Designing a minibinder against an Imm21 family immunity protein

Target, an Imm21 family immunity protein from Actinomycetes, or possibly one domain of it: MIPWVESGGGPLVVVPETSLRDWRGADPEDLDDEDDAARACAVDGFAGVVAVGQEGAQALVLGDDPATTCYVPEMRAFVRWNAAHNADSLINAARALVADPTAEWDDCGVWETDGPAVLMDAGEDGAQPWFGTLVPVMIEAGRWKILAALHEYPHTWVTVVRLLPHEQ

Starting binder, 63 residues: RRRRDLSDDEVELLLNILENILEEIAEQLAELENDDSEEAEEIKRFLMQQYVYYYHAYRILKK

Co-folded model of the target and the binder:
């Protein structure tokens, strides 16, 4: 069974495991400061990248409409649930989209990671998670081109955010 | 989109309401900070879920 992360009402993030403790999420103690969750909320479109900590690490932000999301390692892709009867239908739609040579993908930039990461709600505190599910993202160290597409099939509406090796 | 139907005064009012909600939840979290009971941990988890929900709404409206 593939684990899913439910959105808390906004974006999700993918934070390298080595930088997870530096993601502080939403800070209840100071509403006026722009915290990590606020920077994630500022990303426009399907996906983007924001800084984590002070040493140059990057979090991948899964933005746009809030959606329950899983990571499918064999596709190196996040599958986001816009509408479907069940998870299998949604994932099958994602596979069909990835396999479709005529599909059009939005270029959302480049994400760099030093290895495995964690998918969670942008409001979670990576050092002390509060409320949601944390899902491991098994991915190799490197630079990854971010491609995103939303596609409507009969009874199934899926957003896919996929990672492809980025050539230097 | 949803902002097309709101005046600047209505946006400001909603932001103030959200700020008050967020501040109240933050105060409740602070009161429970040192309570390690199972009941308190469940309440803190629920409060943080509520905080994050309104926080996302606040940040989206504010931008």
């Amino acid at each position: 069974m593939i684990p899913w992360v439910e959105s808390g009402g906004g974006p999700l993030v993918v934070v390298p495991e080595t930088s997870l403790r530096d993601w502080r999420g939403a800070d209840p103690e100071d509403l006026d400061d722009e915290d990590d969750a606020a920077r994630a909320c500022a990303v426009d479109g399907f996906a983007g990248v924001v800084a984590v900590g002070q040493e140059g690490a990057q979090a991948l932000v899964l933005g746009d409409d809030p959606a329950t999301t899983c990571y499918v390692p064999e596709m190196r892709a996040f599958v986001r649930w816009n509408a479907a009867h069940n998870a299998d239908s949604l994932i099958n739609a994602a596979r069909a989209l990835v396999a479709d040579p005529t599909a059009e993908w939005d270029d959302c930039g480049v994400w760099e990671t030093d290895g495995p990461a964690v998918l969670m709600d942008a409001g979670e505190d990576g050092a002390q998670p509060w409320f949601g599910t944390l899902v491991p993202v098994m991915i190799e160290a490197g630079r990854w081109k971010i491609l995103a597409a939303l596609h409507e099939y009969p009874h199934t509406w899926v957003t896919v955010v996929r990672l492809l090796p980025h050539e230097q | 989109r949803r902002r097309r139907d709101l005046s600047d005064d209505e946006v400001e009012l909603l932001l103030n309401i959200l700020e008050n909600i967020l501040e109240e939840i933050a105060e409740q979290l602070a009161e429970l900070e040192n309570d390690d009971s199972e009941e308190a941990e469940e309440i803190k988890r629920f409060l943080m879920q509520q905080y994050v929900y309104y926080y996302h709404a606040y940040r989206i409206l504010k931008k």

The target site is mostly loops, with a short helical stretch. It combines a glycine run (G8 to G10), nonpolar residues (P28, L31, C41, W130, F131) and several aspartates. The binder meets it mainly through its second helix. All structures and binding outcomes here are computed; none comes from measurement. Each candidate modifies the incumbent, the best design so far.

1. What follows from L22M/V52Y/Y55S? Binder L22 touches target L31, V52 meets target G123 and F131, and Y55 lies against target A26, L31 and A37 while hydrogen-bonding to D35. Result: Computed binding goes down sharply. No reliable pose emerges, but losing the ring at 55 or crowding position 52 could be responsible.

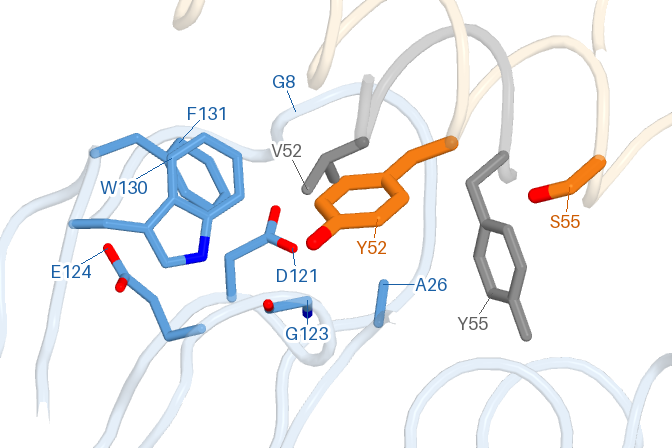
V52Y and Y55S near target A26, G123 and F131, with old side chains gray, new ones orange and target residues blue. Here and below, any dashes link polar atoms that lie close in one sampled model; the text follows the consensus of the predictions, so the two can differ.

2. Binder E19 and L22 both rest on target L31. How does E19Y/L22I fare? Result: The modelled interface deteriorates. Both replacements still reach L31, but binder A26 leaves target P28, suggesting that the first helix sits less well.

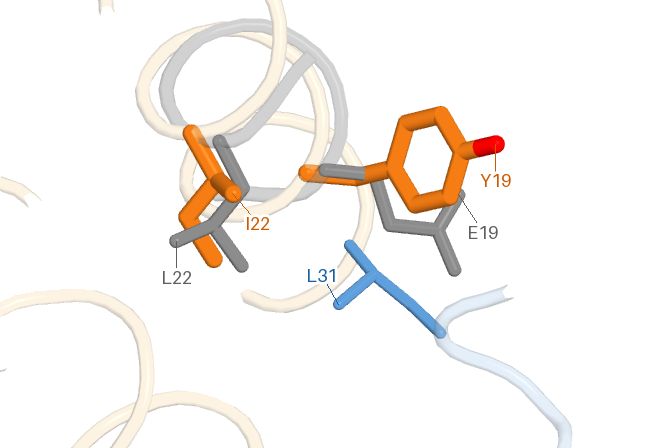
L22I and E19Y beside target L31.

3. What does L29A/R45Q/R59K do? Binder L29 grazes target P28 and W130, and R45 touches target F131. Binder R59 contacts target A38 and C41 and hydrogen-bonds to the backbone of L31 and D33. Result: Computed binding goes down steeply. With no dependable pose, the contacts cannot show which shortened side chain matters.

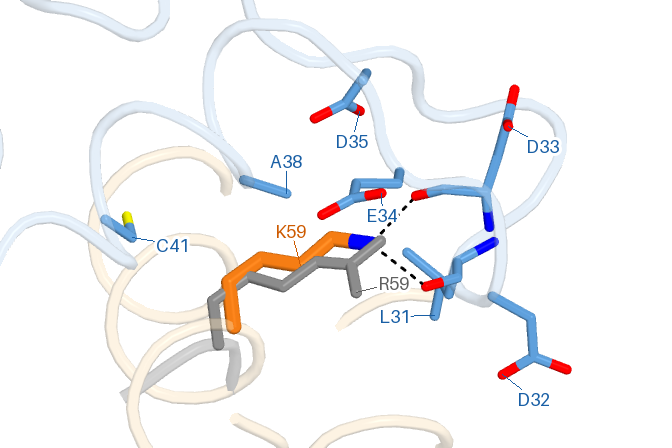
R59K with target L31, D33, A38 and C41.

4. Binder M48 touches target P28, W130 and F131, Y51 hydrogen-bonds to the target D27 backbone, and V52 meets target G123 and F131. What happens with M48F/Y51F/V52Y? Result: The modelled interface deteriorates severely, leaving the binder's placement uncertain. Both V52Y candidates fare badly, which hints at limited room there, though neither isolates it.

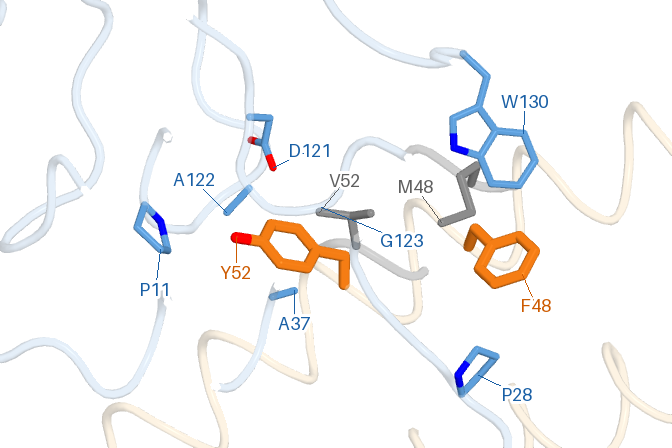
V52Y and M48F near target P28, G123 and W130.

5. What is the effect of E19R/Q50E? Binder E19 touches target L31, while Q50 has no lasting contact. Result: Computed binding goes up, and this candidate becomes the incumbent. R19 retains L31 and forms a salt bridge with target D32, while binder H56 gains target P11. Removing a negative charge beside an acidic loop may help, but neither change is tested alone.

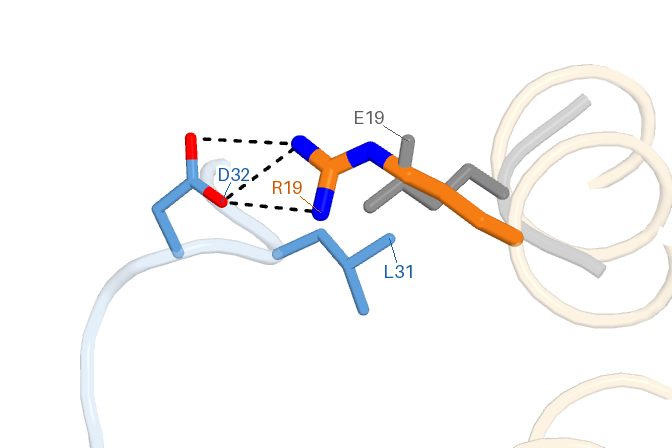
E19R beside target L31 and D32.

6. Binder R59 hydrogen-bonds to the target backbone at L31 and D33. Binder K63 does so at C41 and V43, and pairs with target D44. How does R59Y/K63V compare? Result: The modelled interface deteriorates. Y59 still packs and forms hydrogen bonds, but V63 only touches target A42, so losing lysine's polar contacts is a plausible cause.

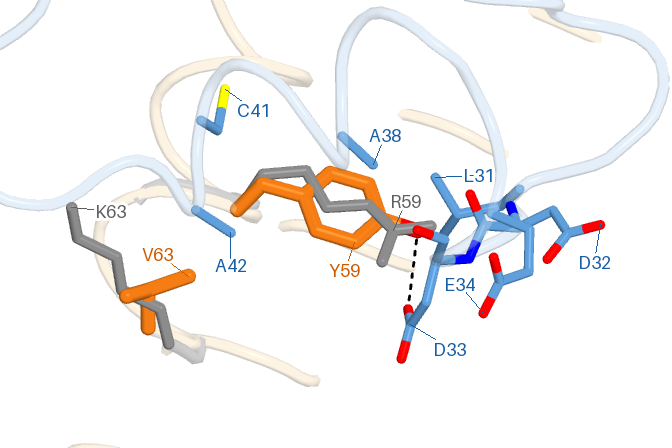
R59Y and K63V with target D33, A38, C41 and A42.

7. What about R59Q/K63D, replacing the same backbone-bonding pair? Result: Computed binding goes down by a wide margin. Q59 keeps target A38 and C41 without the backbone bonds, and D63 merely brushes target A42. An aspartate near target D44 is probably repelled.

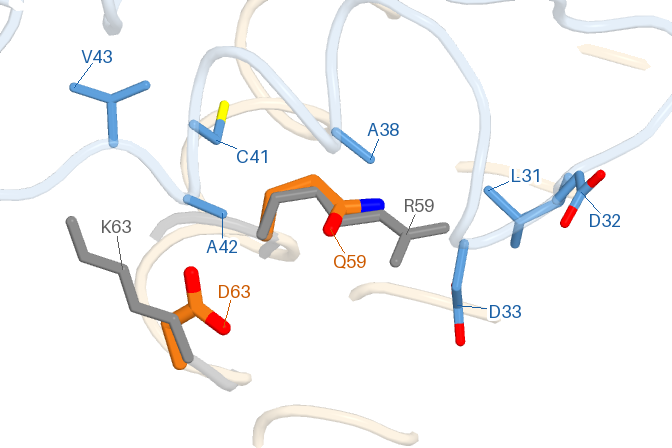
R59Q and K63D with target A38, C41, A42 and V43.

8. Binder R19 engages target L31 and D32, and I60 touches target C41. Where does R19I/I60T lead? Result: Computed binding holds about level, and the incumbent stays. I19 scarcely reaches L31 and T60 has no steady partner. The D32 salt bridge appears dispensable, although new packing elsewhere on target W130 and F131 may compensate.

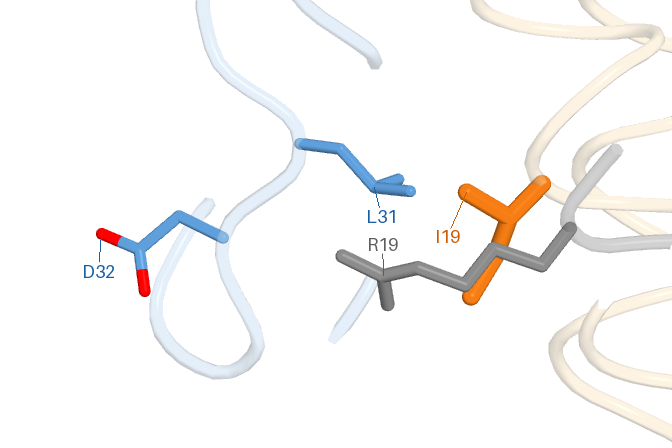
R19I beside target L31 and D32.

9. How does R19M/L22V/Y58S perform, given that all three original binder residues contact target L31? Result: The modelled interface deteriorates greatly. None of the replacements keeps a steady contact, and binder Y55 also loses L31. Uncovering this hydrophobic side chain is the likely cost.

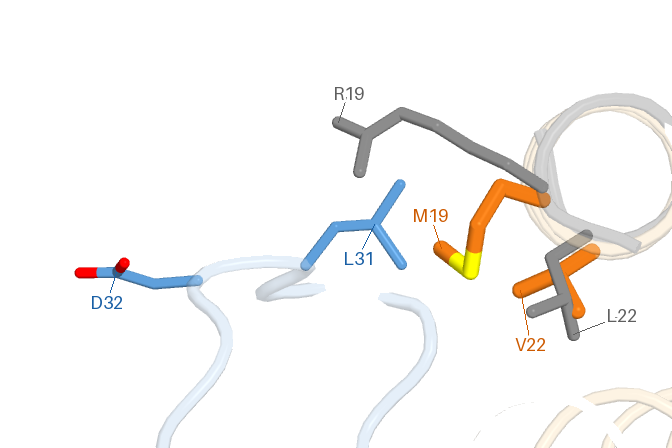
R19M and L22V near target L31 and D32.

10. Binder E33 sits near the like-charged target E29, and Y53 touches target G9. What does E33Q/Y53F bring? Result: The modelled interface is about as good as before, and neither change is kept. Q33 skims E29 and F53 retains G9, suggesting that neither the charge nor the hydroxyl matters much.

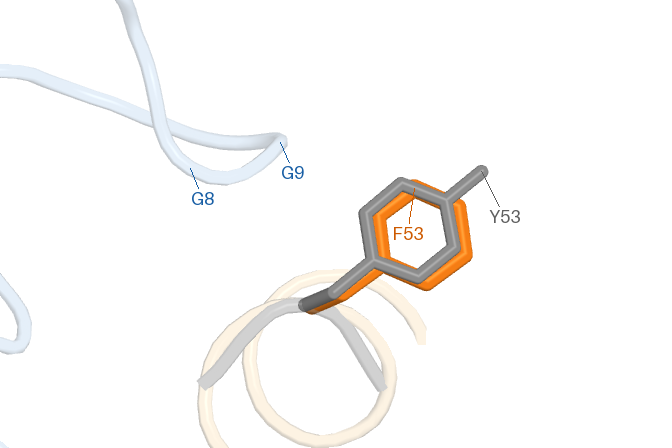
Y53F beside target G8 and G9.

11. What happens with I60E/K63R? Binder I60 touches target C41, while K63 bonds to target D44 and the nearby backbone. Result: Computed binding goes down. E60 loses C41, and R63 keeps the salt bridge without the backbone bonds. Arginine may fit less well than lysine, or the added acid may be unwelcome.

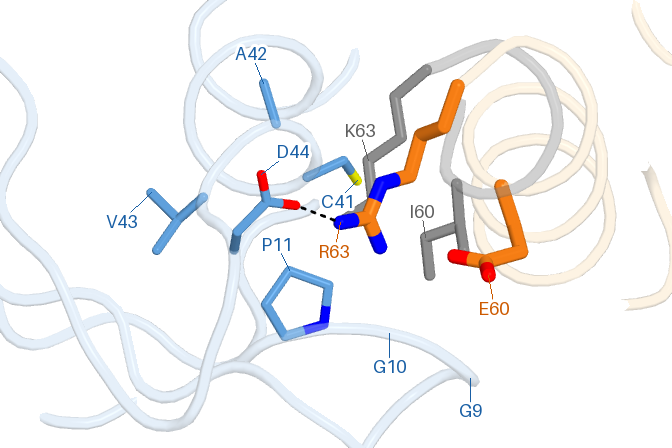
K63R and I60E with target C41, V43 and D44.

12. Binder R2 has no steady partner, whereas K63 engages target C41, V43 and D44. How does R2K/K63E fare? Result: The modelled interface deteriorates drastically. K2 remains unengaged and E63 only grazes target A42. As in candidate 7, charge reversal near D44 is the likely explanation.

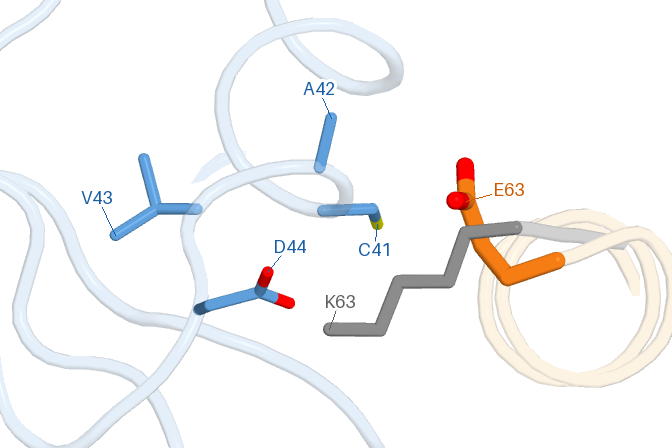
K63E with target C41, A42, V43 and D44.

13. What follows from Y55F/H56Y/R59Q? Binder Y55 hydrogen-bonds to target D35, H56 lies along target G8 to P11 and bonds to D121, and R59 bonds to the target backbone at L31 and D33. Result: Computed binding goes up, and all three changes enter the incumbent. F55 loses its hydrogen bond but adds target A38, while Q59 retains only packing on A38 and C41. Y56 keeps the D121 bond and adds one to the target G123 backbone. Tyrosine's longer reach may explain the gain, though it is not isolated.

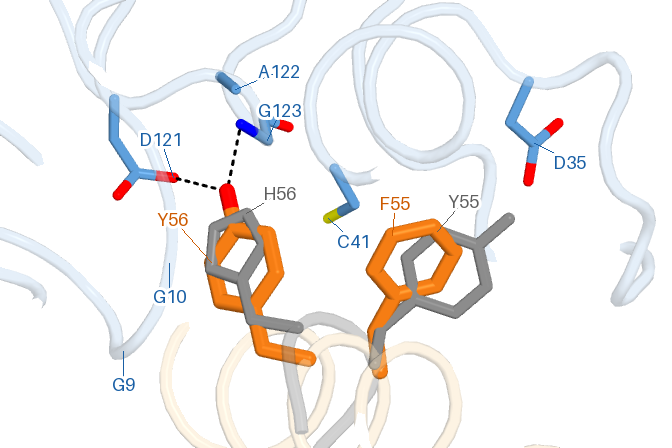
H56Y and Y55F with target G9, G10, D35, D121 and G123.

14. Binder D9 has no lasting target contact, and Y53 now just brushes target G8. What does D9E/Y53F do? Result: Computed binding is essentially unchanged, so the incumbent stands. The contacts also stay the same, as might be expected of conservative changes outside the interface core.

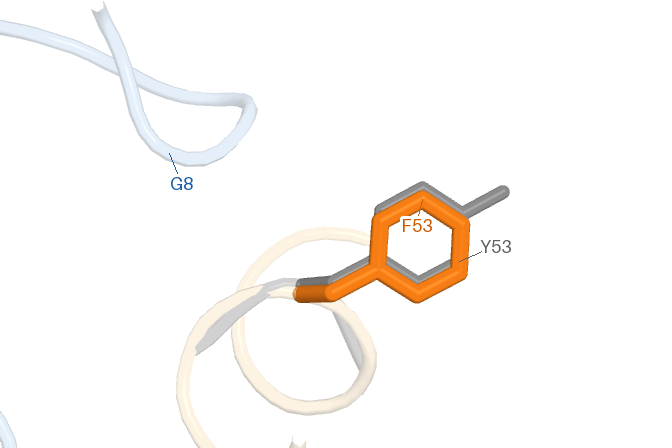
Y53F beside target G8.

15. How does F46Y/Q49K/F55Y compare? Binder F46 has no steady partner, Q49 touches target F131, and F55 nestles among target A26, L31, D35, A37 and A38. Result: The modelled interface holds roughly steady, and the changes are set aside. Y46 stays unengaged, K49 keeps F131, and Y55 hydrogen-bonds to D35 and the A38 backbone. The ring at 55 seems to matter more than its hydroxyl.

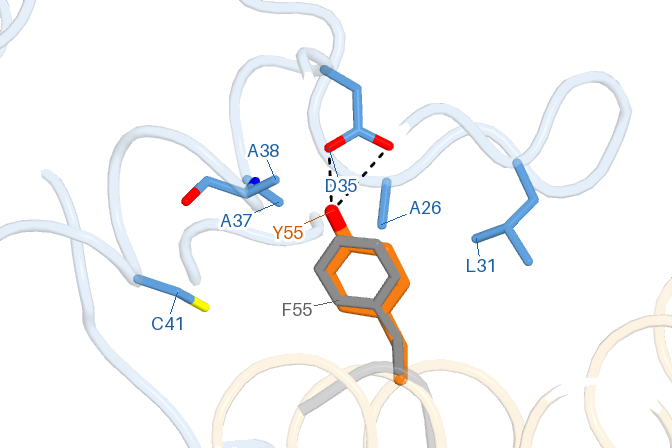
F55Y among target A26, L31, D35, A37 and A38.

16. Neither binder A30 nor E33 steadily contacts the target. What comes of A30K/E33K? Result: Computed binding stays about the same, and the incumbent remains. K30 finds no partner, while K33 forms a salt bridge with target E29. Such a peripheral pair may add little because water competes for both charges.

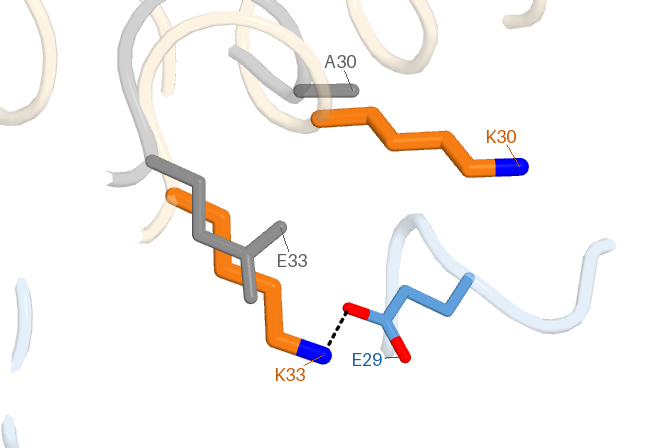
E33K and A30K near target E29.

The best design overall is candidate 13, carrying E19R/Q50E/Y55F/H56Y/R59Q. Its predicted binding is far better than the starting binder's, and its interface is confidently modelled.

Final binder: RRRRDLSDDEVELLLNILRNILEEIAEQLAELENDDSEEAEEIKRFLMQEYVYYFYAYQILKK

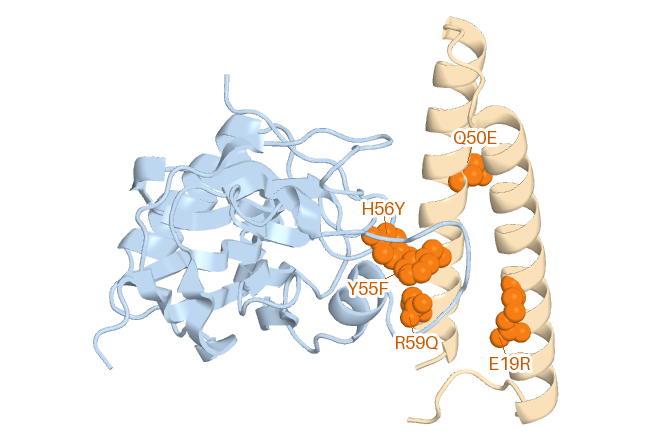
The final complex, with the target pale blue, the binder pale orange and side chains that differ from the start as orange spheres.

The predictions favor aromatic rings at the center of the binder's interface: phenylalanine or tyrosine at 55, and tyrosine at 56, lying along the target's glycine run and bonding to D121 and G123. They also favor covering target L31 with binder L22 and Y58, alongside arginine or isoleucine at 19. Binder M48, Y51 and a compact V52 are best retained against the target patch formed by P28, W130 and F131. Glutamine can serve at binder position 59, at least beside Y56, and lysine is preferred at 63, where it bonds to the target C41 backbone.

Because the changes come in groups, individual assignments remain inferences. The predictions argue against an acid at binder position 63, a bulky ring at 52, and trimming the side chains around target L31, and they show little reward for an extra salt bridge at the rim.